# Shaping a minibinder against a Sedimenticola acyltransferase

The target is an acyltransferase from Sedimenticola.

Target sequence: MSRSEAVNFDGLMLAESRERISLQGRDQFRQASEAMVRQAKRTLDIFTYDLDKPVFDQGDFLEAVKQLALTCRGMGIRILLQDSERARREGHRLVDLSRRITSKIEIRRPHEDYIDHPENFIIVDRIGYIRRRNTGLYEGEANFCHPMEARLLTDFFSEVWERSEQESSLRRLHL

Starting minibinder: MLSDEDYYEMYKEYRDNYVPKNSDKALKYSIKMTKEDIKIDKKWPKTPYSKKQLAASYLMLEALEEELEKRNQ

Here is the predicted structure of the unmutated complex.
Amino acid sequence: MSRSEAVNFDGLMLAESRERISLQGRDQFRQASEAMVRQAKRTLDIFTYDLDKPVFDQGDFLEAVKQLALTCRGMGIRILLQDSERARREGHRLVDLSRRITSKIEIRRPHEDYIDHPENFIIVDRIGYIRRRNTGLYEGEANFCHPMEARLLTDFFSEVWERSEQESSLRRLHL
Amino acid sequence: MLSDEDYYEMYKEYRDNYVPKNSDKALKYSIKMTKEDIKIDKKWPKTPYSKKQLAASYLMLEALEEELEKRNQ
């Protein structure tokens, strides 16, 4: 096994550490996501194929999301989910959390123009990001501070988000 | 929503304040990886998003290479 698989993310600081970090494998994506979101204060955007259970349905990640929900103002946590079938069939604790904290966490299905977008990513506080270039592989990168790239991703995310609301019913239940 | 002017101001901040703070090692690595990003982005179907991302990658590469050239003078 390669020593490169043992990356220490706990020393990286959101909005300060400007290193591009190559990520390989589920464990590195999980650890990077947990470390970055634990430091979130304002927003979390998630563009995901199937809610990625090995990364997003994990106790430490879910606790970090819950803590952000307590801190953020308004709808600070936005999730674009390309394929909801697996989460519906198998359950997913982030979906459960979104149903309990509806004022802070919303899940939408991307507008049809973007439904086949092959990249997945998260953006934290509009300054840090984690990106998978290909849905089928746990390969990508993280940067805890890259204002330009994070803003480009946020702009794209927001464009899709706003068009998703314009095109279709929300997938979340209305009671 | 960000305008084209907001993107240009972000690019100037990247070029003038972000890139110069990189070590030589980090700068060279970023150049290598930005070139790989461009290769990936060129294979993407042409959409407004992919065009913006590709243009941004070229601008970032220009800023990175300009800084490396400055350091070699």
């Amino acid at each position: 096994m390669s020593r490169s698989e043992a990356v220490n993310f706990d020393g990286l600081m959101l909005a300060e550490s400007r290193e591009r970090i190559s990520l390989q494998g589920r464990d590195q994506f999980r650890q990077a996501s947990e470390a970055m979101v634990r430091q979130a204060k304002r927003t979390l955007d998630i563009f995901t194929y199937d809610l990625d259970k090995p990364v997003f349905d994990q106790g430490d990640f879910l606790e970090a999301v819950k803590q952000l929900a307590l801190t953020c103002r308004g709808m600070g946590i936005r999730i674009l989910l390309q394929d909801s079938e697996r989460a519906r069939r198998e359950g997913h604790r982030l979906v459960d959390l979104s149903r309990r904290i509806t004022s802070k966490i919303e899940i939408r299905r991307p507008h049809e123009d973007y439904i086949d977008h092959p990249e997945n990513f998260i953006i934290v506080d509009r300054i840090g990001y984690i990106r998978r270039r290909n849905t089928g592989l746990y390969e990508g990168e993280a940067n805890f501070c890259h204002p330009m790239e994070a803003r480009l991703l946020t702009d794209f995310f927001s464009e899709v988000w706003e068009r998703s609301e314009q095109e279709s019913s929300l997938r979340r239940l209305h009671l | 929503m960000l305008s084209d002017e907001d993107y240009y101001e972000m690019y100037k901040e990247y070029r003038d304040n972000y890139v110069p703070k990189n070590s030589d090692k980090a700068l060279k690595y970023s150049i290598k990886m930005t070139k790989e990003d461009i290769k990936i982005d060129k294979k993407w179907p042409k959409t407004p998003y992919s065009k913006k991302q590709l243009a941004a990658s070229y601008l970032m590469l220009e800023a990175l290479e300009e800084e490396l050239e400055k350091r070699n003078q």

Every structure and binding effect described here is computed rather than measured.

## Beside the target's arginines

The first variant swaps L to W at position 2 and D to Q at position 37. In the binder's opening loop, L2 rests against target R151, while D37 in helix 2 forms salt bridges with target R20 and R133. Grafting both swaps onto the starting design greatly loosens its predicted grip. No reliable bound arrangement emerges. Losing the charge between two arginines may be costly, as may the bulky tryptophan, and neither swap is kept.

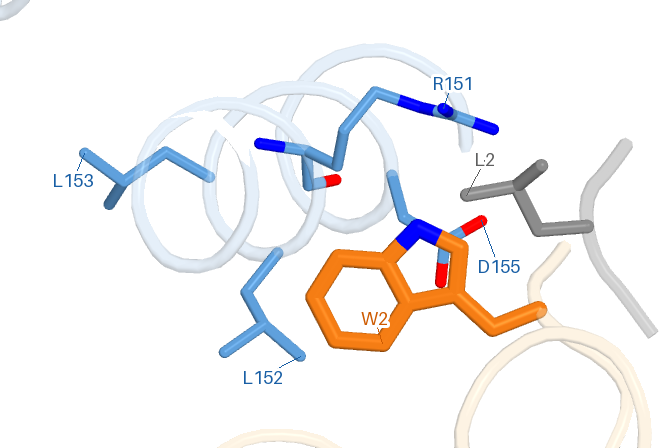
L to W at position 2 is overlaid on the earlier pose, with the old side chain gray, the new one orange, and target R151, L152, L153 and D155 blue. Each close-up shows one of several predicted models, with close polar atoms joined by dashes; the text goes by what most predictions agree on, which may be fewer bonds.

Next come N to L at position 22 and Y to W at position 29. The binder's loop residue N22 has no steady partner, and Y29 in helix 2 lies against target R20. Predicted binding moves sharply upward. L22 now leans on target R18, and W29 hydrogen-bonds to the backbone of target R20. Either could help secure this target loop, but their effects are not separated. The variant becomes the working design.

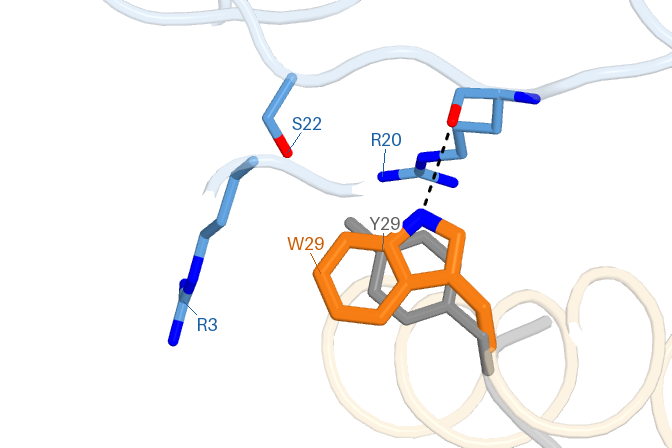
Y to W at position 29 is shown with target R3, R20 and S22.

## Helix 1 tyrosines and helix 2 aspartates

In helix 1, Y to G at position 14 is paired with Y to Q at position 18. Y14 covers target H146 and M148. Y18 touches target R18, H146 and P147 and hydrogen-bonds to N143 and the C145 backbone. In this binder, the pair greatly reduces predicted binding. The model cannot place the variant with confidence, plausibly because two packing rings are gone and glycine destabilizes helices. Both tyrosines stay.

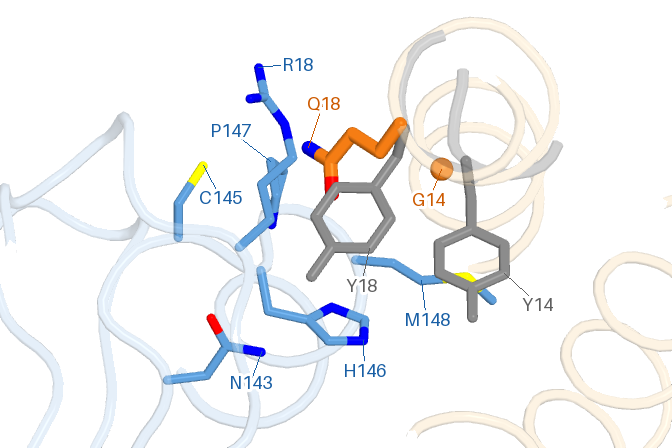
Y to G at position 14 and Y to Q at position 18 are overlaid on the earlier pose near target R18, N143 and C145 through M148.

Another variant combines D to E at position 37 with M to F at position 60. D37 bridges target R20 and R133, and M60 in helix 3 touches target M148. With these swaps, predicted binding weakens severely, and both are dropped. There is no dependable pose to inspect. Since charge and hydrophobic character are preserved, added length or bulk may be the trouble at either site.

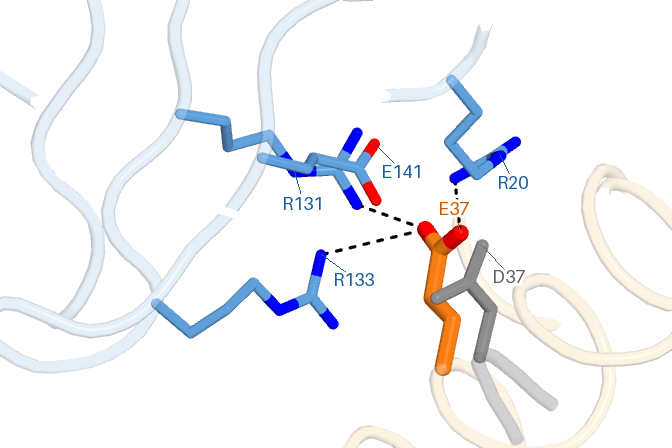
D to E at position 37 is shown among target R20, R131, R133 and E141.

A single swap in helix 2, D to Y at position 41, replaces a residue salt-bridged to target R133. Computed affinity turns out much higher. Y41 hydrogen-bonds to target E119 and R133 and lies against E119. Binder Y18 also gains packing with target C145, and binder Y49 with target E119 and L153. A neutral ring whose hydroxyl can donate and accept hydrogen bonds probably suits this patch of mixed charge better than an acid does. Y41 joins the working design.

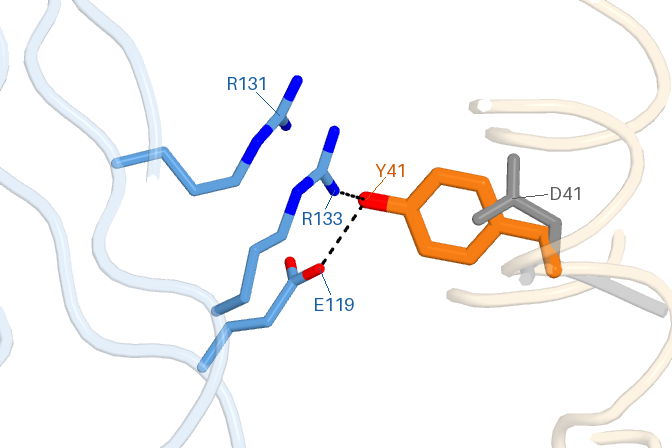
D to Y at position 41 appears beside target E119, R131 and R133.

## Around target R18 and R20

Swapping W to D at position 29 removes a ring that touches target S2 and R20 and bonds to the R20 backbone. Grafting it onto the working design leaves the predicted grip about the same. D29 finds no lasting partner, while binder T34 gains a hydrogen bond to target R20. The ring appears dispensable, though W29 is retained.

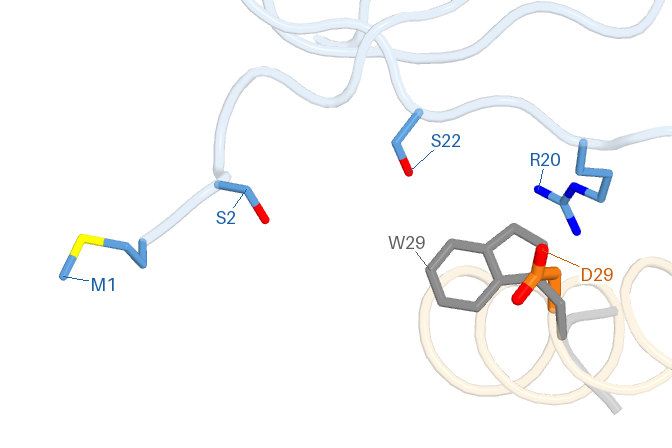
W to D at position 29 is shown with target M1, S2, R20 and S22.

In helix 1, K to T at position 21 replaces a lysine lying against the similarly charged target R18. Predicted binding shows no real movement either way. T21 hydrogen-bonds to that arginine, but binder L22 loses contact with it, so gain and loss may cancel. The working design keeps K21.

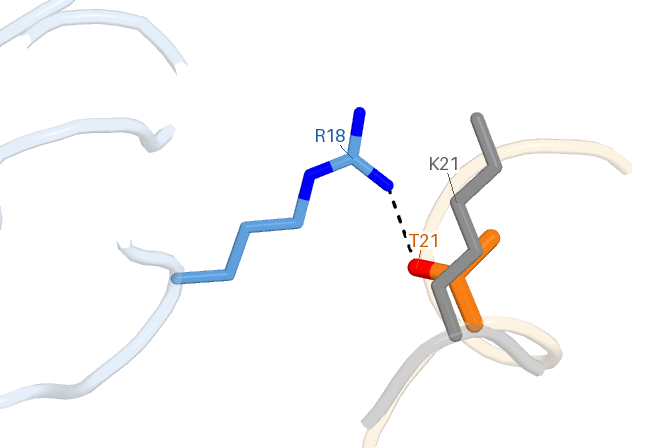
K to T at position 21 appears next to target R18.

## Aromatic side chains across the interface

The next variant swaps Y to E at position 7 and Y to Q at position 41. Y7 in helix 1 rests on target L152, and Y41 bonds to target E119 and R133. In this binder, the two swaps cut predicted binding sharply. Neither new residue holds a steady contact, and binder Y49 loses its hydrogen bond to target E119. These flexible polar side chains probably lack the rings' reach and surface, although the loss cannot be divided between them. Neither is carried forward.

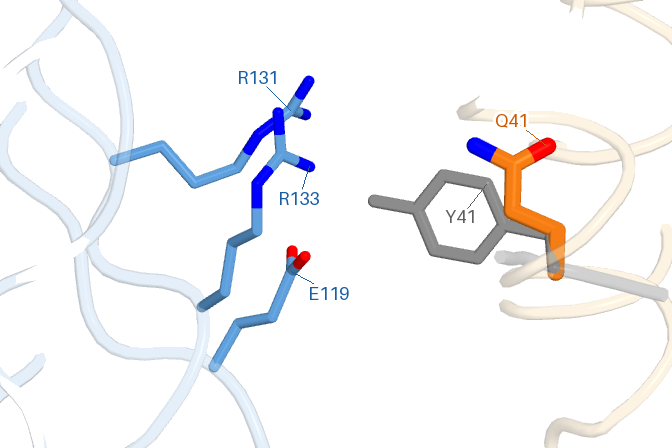
Y to Q at position 41 is shown with target E119, R131 and R133.

Now Y to D at position 14 accompanies Y to K at position 49. Y14 covers target H146 and M148, while Y49 in helix 3 nestles among target H117, E119, L153 and F156 and hydrogen-bonds to E119. With this pair, modelled binding weakens greatly, and the working design stands. No trustworthy pose results, but burying a charge at either partly hydrophobic site could be costly.

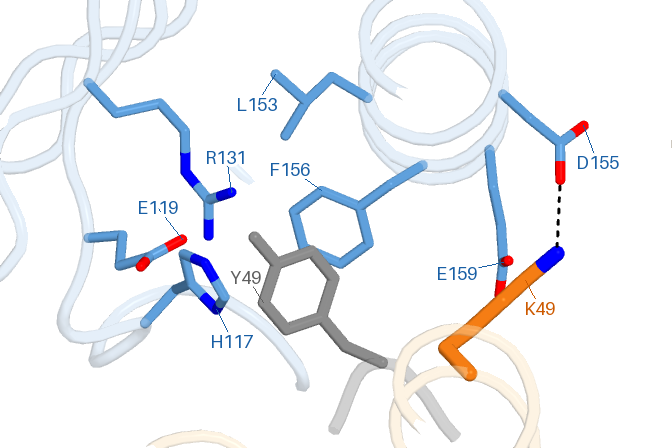
Y to K at position 49 is shown among target residues including H117, E119, L153 and F156.

Another pairing is W to S at position 29 and W to F at position 44. W29 contacts target S2 and R20, and the binder's loop residue W44 lies across target H117, P118 and E119. Predicted affinity turns out essentially unchanged. S29 makes no stable contact, while F44 still covers target P118 and E119, suggesting that a smaller ring suffices. Neither swap is adopted.

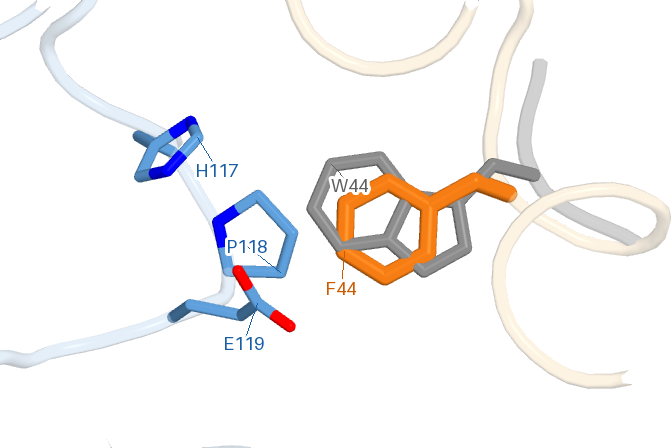
W to F at position 44 appears against target H117, P118 and E119.

W to F at position 44 is then combined with Y to R at position 41. Both old rings touch target E119, with W44 also reaching H117 and P118, and Y41 bonding to R133. Grafting this pair onto the working design loosens its predicted grip greatly. F44 packs as in the previous variant, whereas R41 forms a salt bridge with target E149 and approaches the positive target R131. Like-charge repulsion and the missing tyrosine bonds are plausible causes, though neither swap is tested alone. Both are set aside.

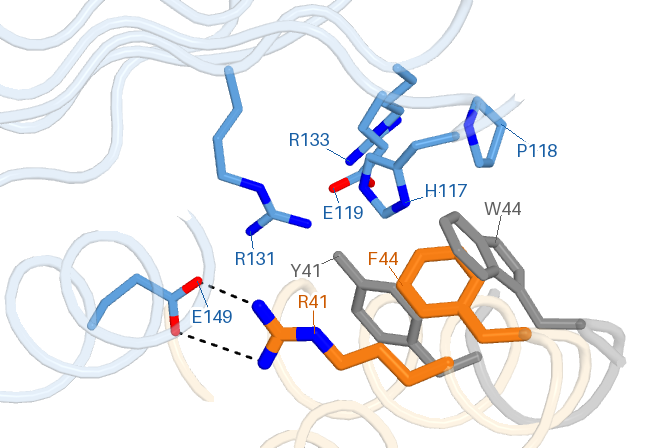
Y to R at position 41 and W to F at position 44 are shown with target H117, P118, E119, R131, R133 and E149.

## Opposite target R20 and E149

In helix 2, M to E at position 33 replaces a methionine resting on target R20. Predicted binding moves neither up nor down appreciably. E33 lies against the same arginine without forming a salt bridge, so its charge seems to add little. M33 remains.

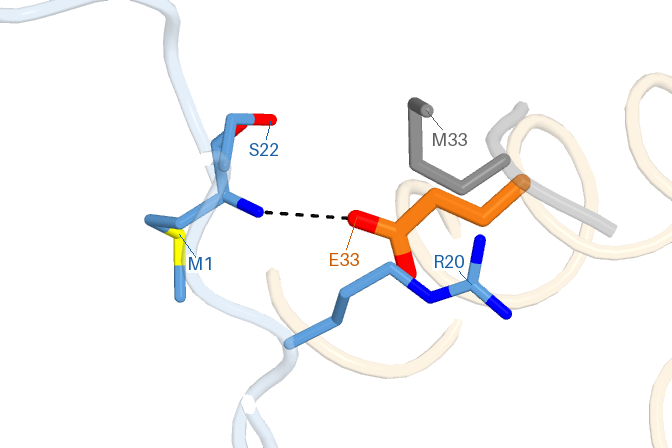
M to E at position 33 appears near target M1, R20 and S22.

In helix 3, Q to F at position 53 replaces a glutamine hydrogen-bonded to target E149. In this binder, the swap reduces predicted binding. F53 meets target L152, L153 and F156, but the E149 bond disappears, as do binder M10's packing with target L152 and binder Y41's bond to target E119. The added hydrophobic contact apparently cannot repay the loss of a polar partner for E149 and the disturbance nearby. Q53 stays.

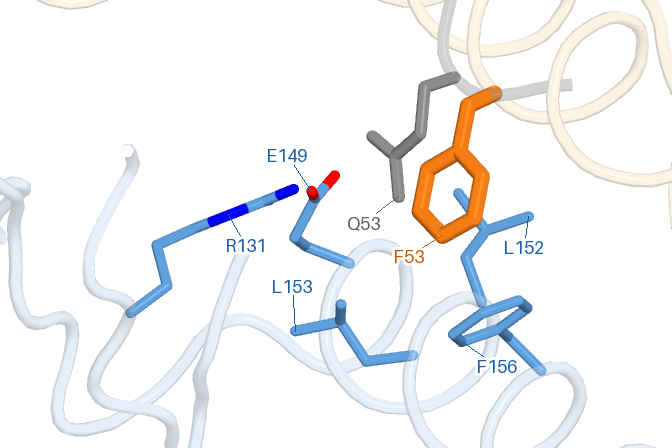
Q to F at position 53 is shown with target R131, E149, L152, L153 and F156.

Q to R at position 53 replaces the same partner of target E149. With arginine, predicted binding holds steady. R53 forms a salt bridge with target E149 and touches L152, but sits near the positive R131, and binder Y41 again loses its bond to target E119. Keeping E149 paired may offset these costs. The working design is unchanged.

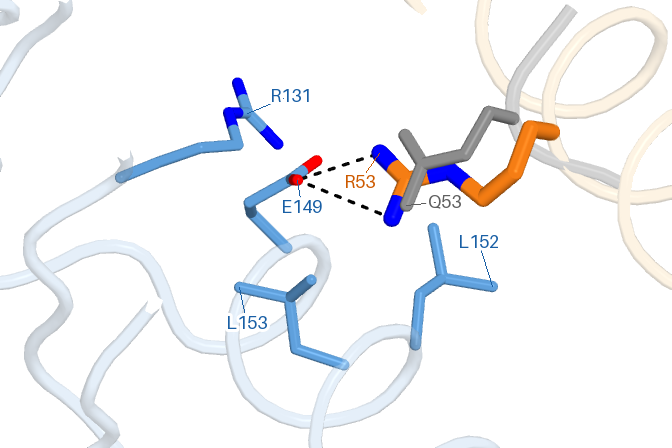
Q to R at position 53 is shown with target R131, E149, L152 and L153.

M to F at position 33 puts a ring where methionine touches target R20. Computed affinity turns out about the same, and M33 is kept. F33 also lies against R20, suggesting that quite different side chains can supply this contact.

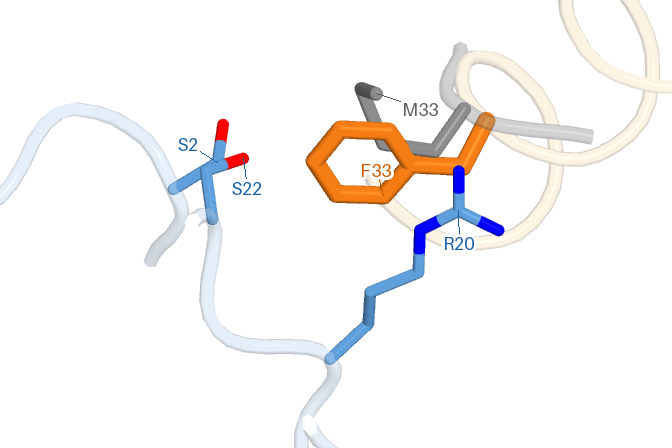
M to F at position 33 appears near target S2, R20 and S22.

## The interface as a whole

The best design in the series carries N to L at position 22, Y to W at position 29 and D to Y at position 41. It is predicted to bind far better than the start, with a confidently modelled interface.

Final sequence: MLSDEDYYEMYKEYRDNYVPKLSDKALKWSIKMTKEDIKIYKKWPKTPYSKKQLAASYLMLEALEEELEKRNQ

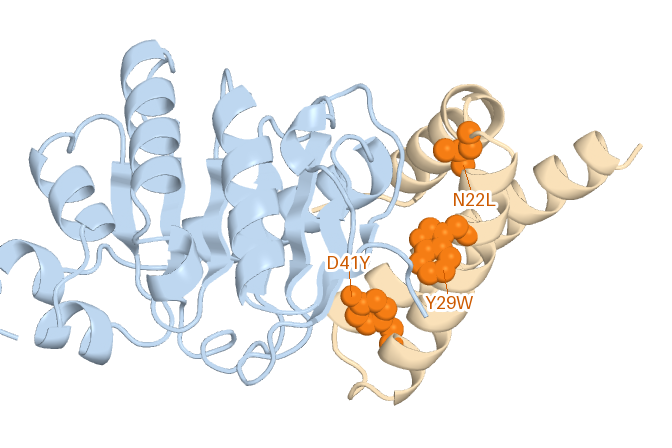
The whole complex shows the target in pale blue and the binder in pale orange, with side chains that differ from the start as orange spheres.

The predictions favor a binder that combines aromatic packing with well-placed polar groups. The clearest preference is tyrosine at position 41, linking target E119 and R133. Position 53 is best left as a polar partner for target E149, either glutamine or arginine. Paired swaps suggest, less directly, keeping tyrosines at positions 7, 14, 18 and 49, aspartate at 37 between target R20 and R133, leucines at 2 and 22, and methionine at 60. Binder positions 21, 29 and 33 are tolerant, and 44 appears to accept a smaller ring. The predictions disfavor trading the central tyrosines for small, charged or flexible polar residues, and adding hydrophobic bulk at the expense of the bond to target E149.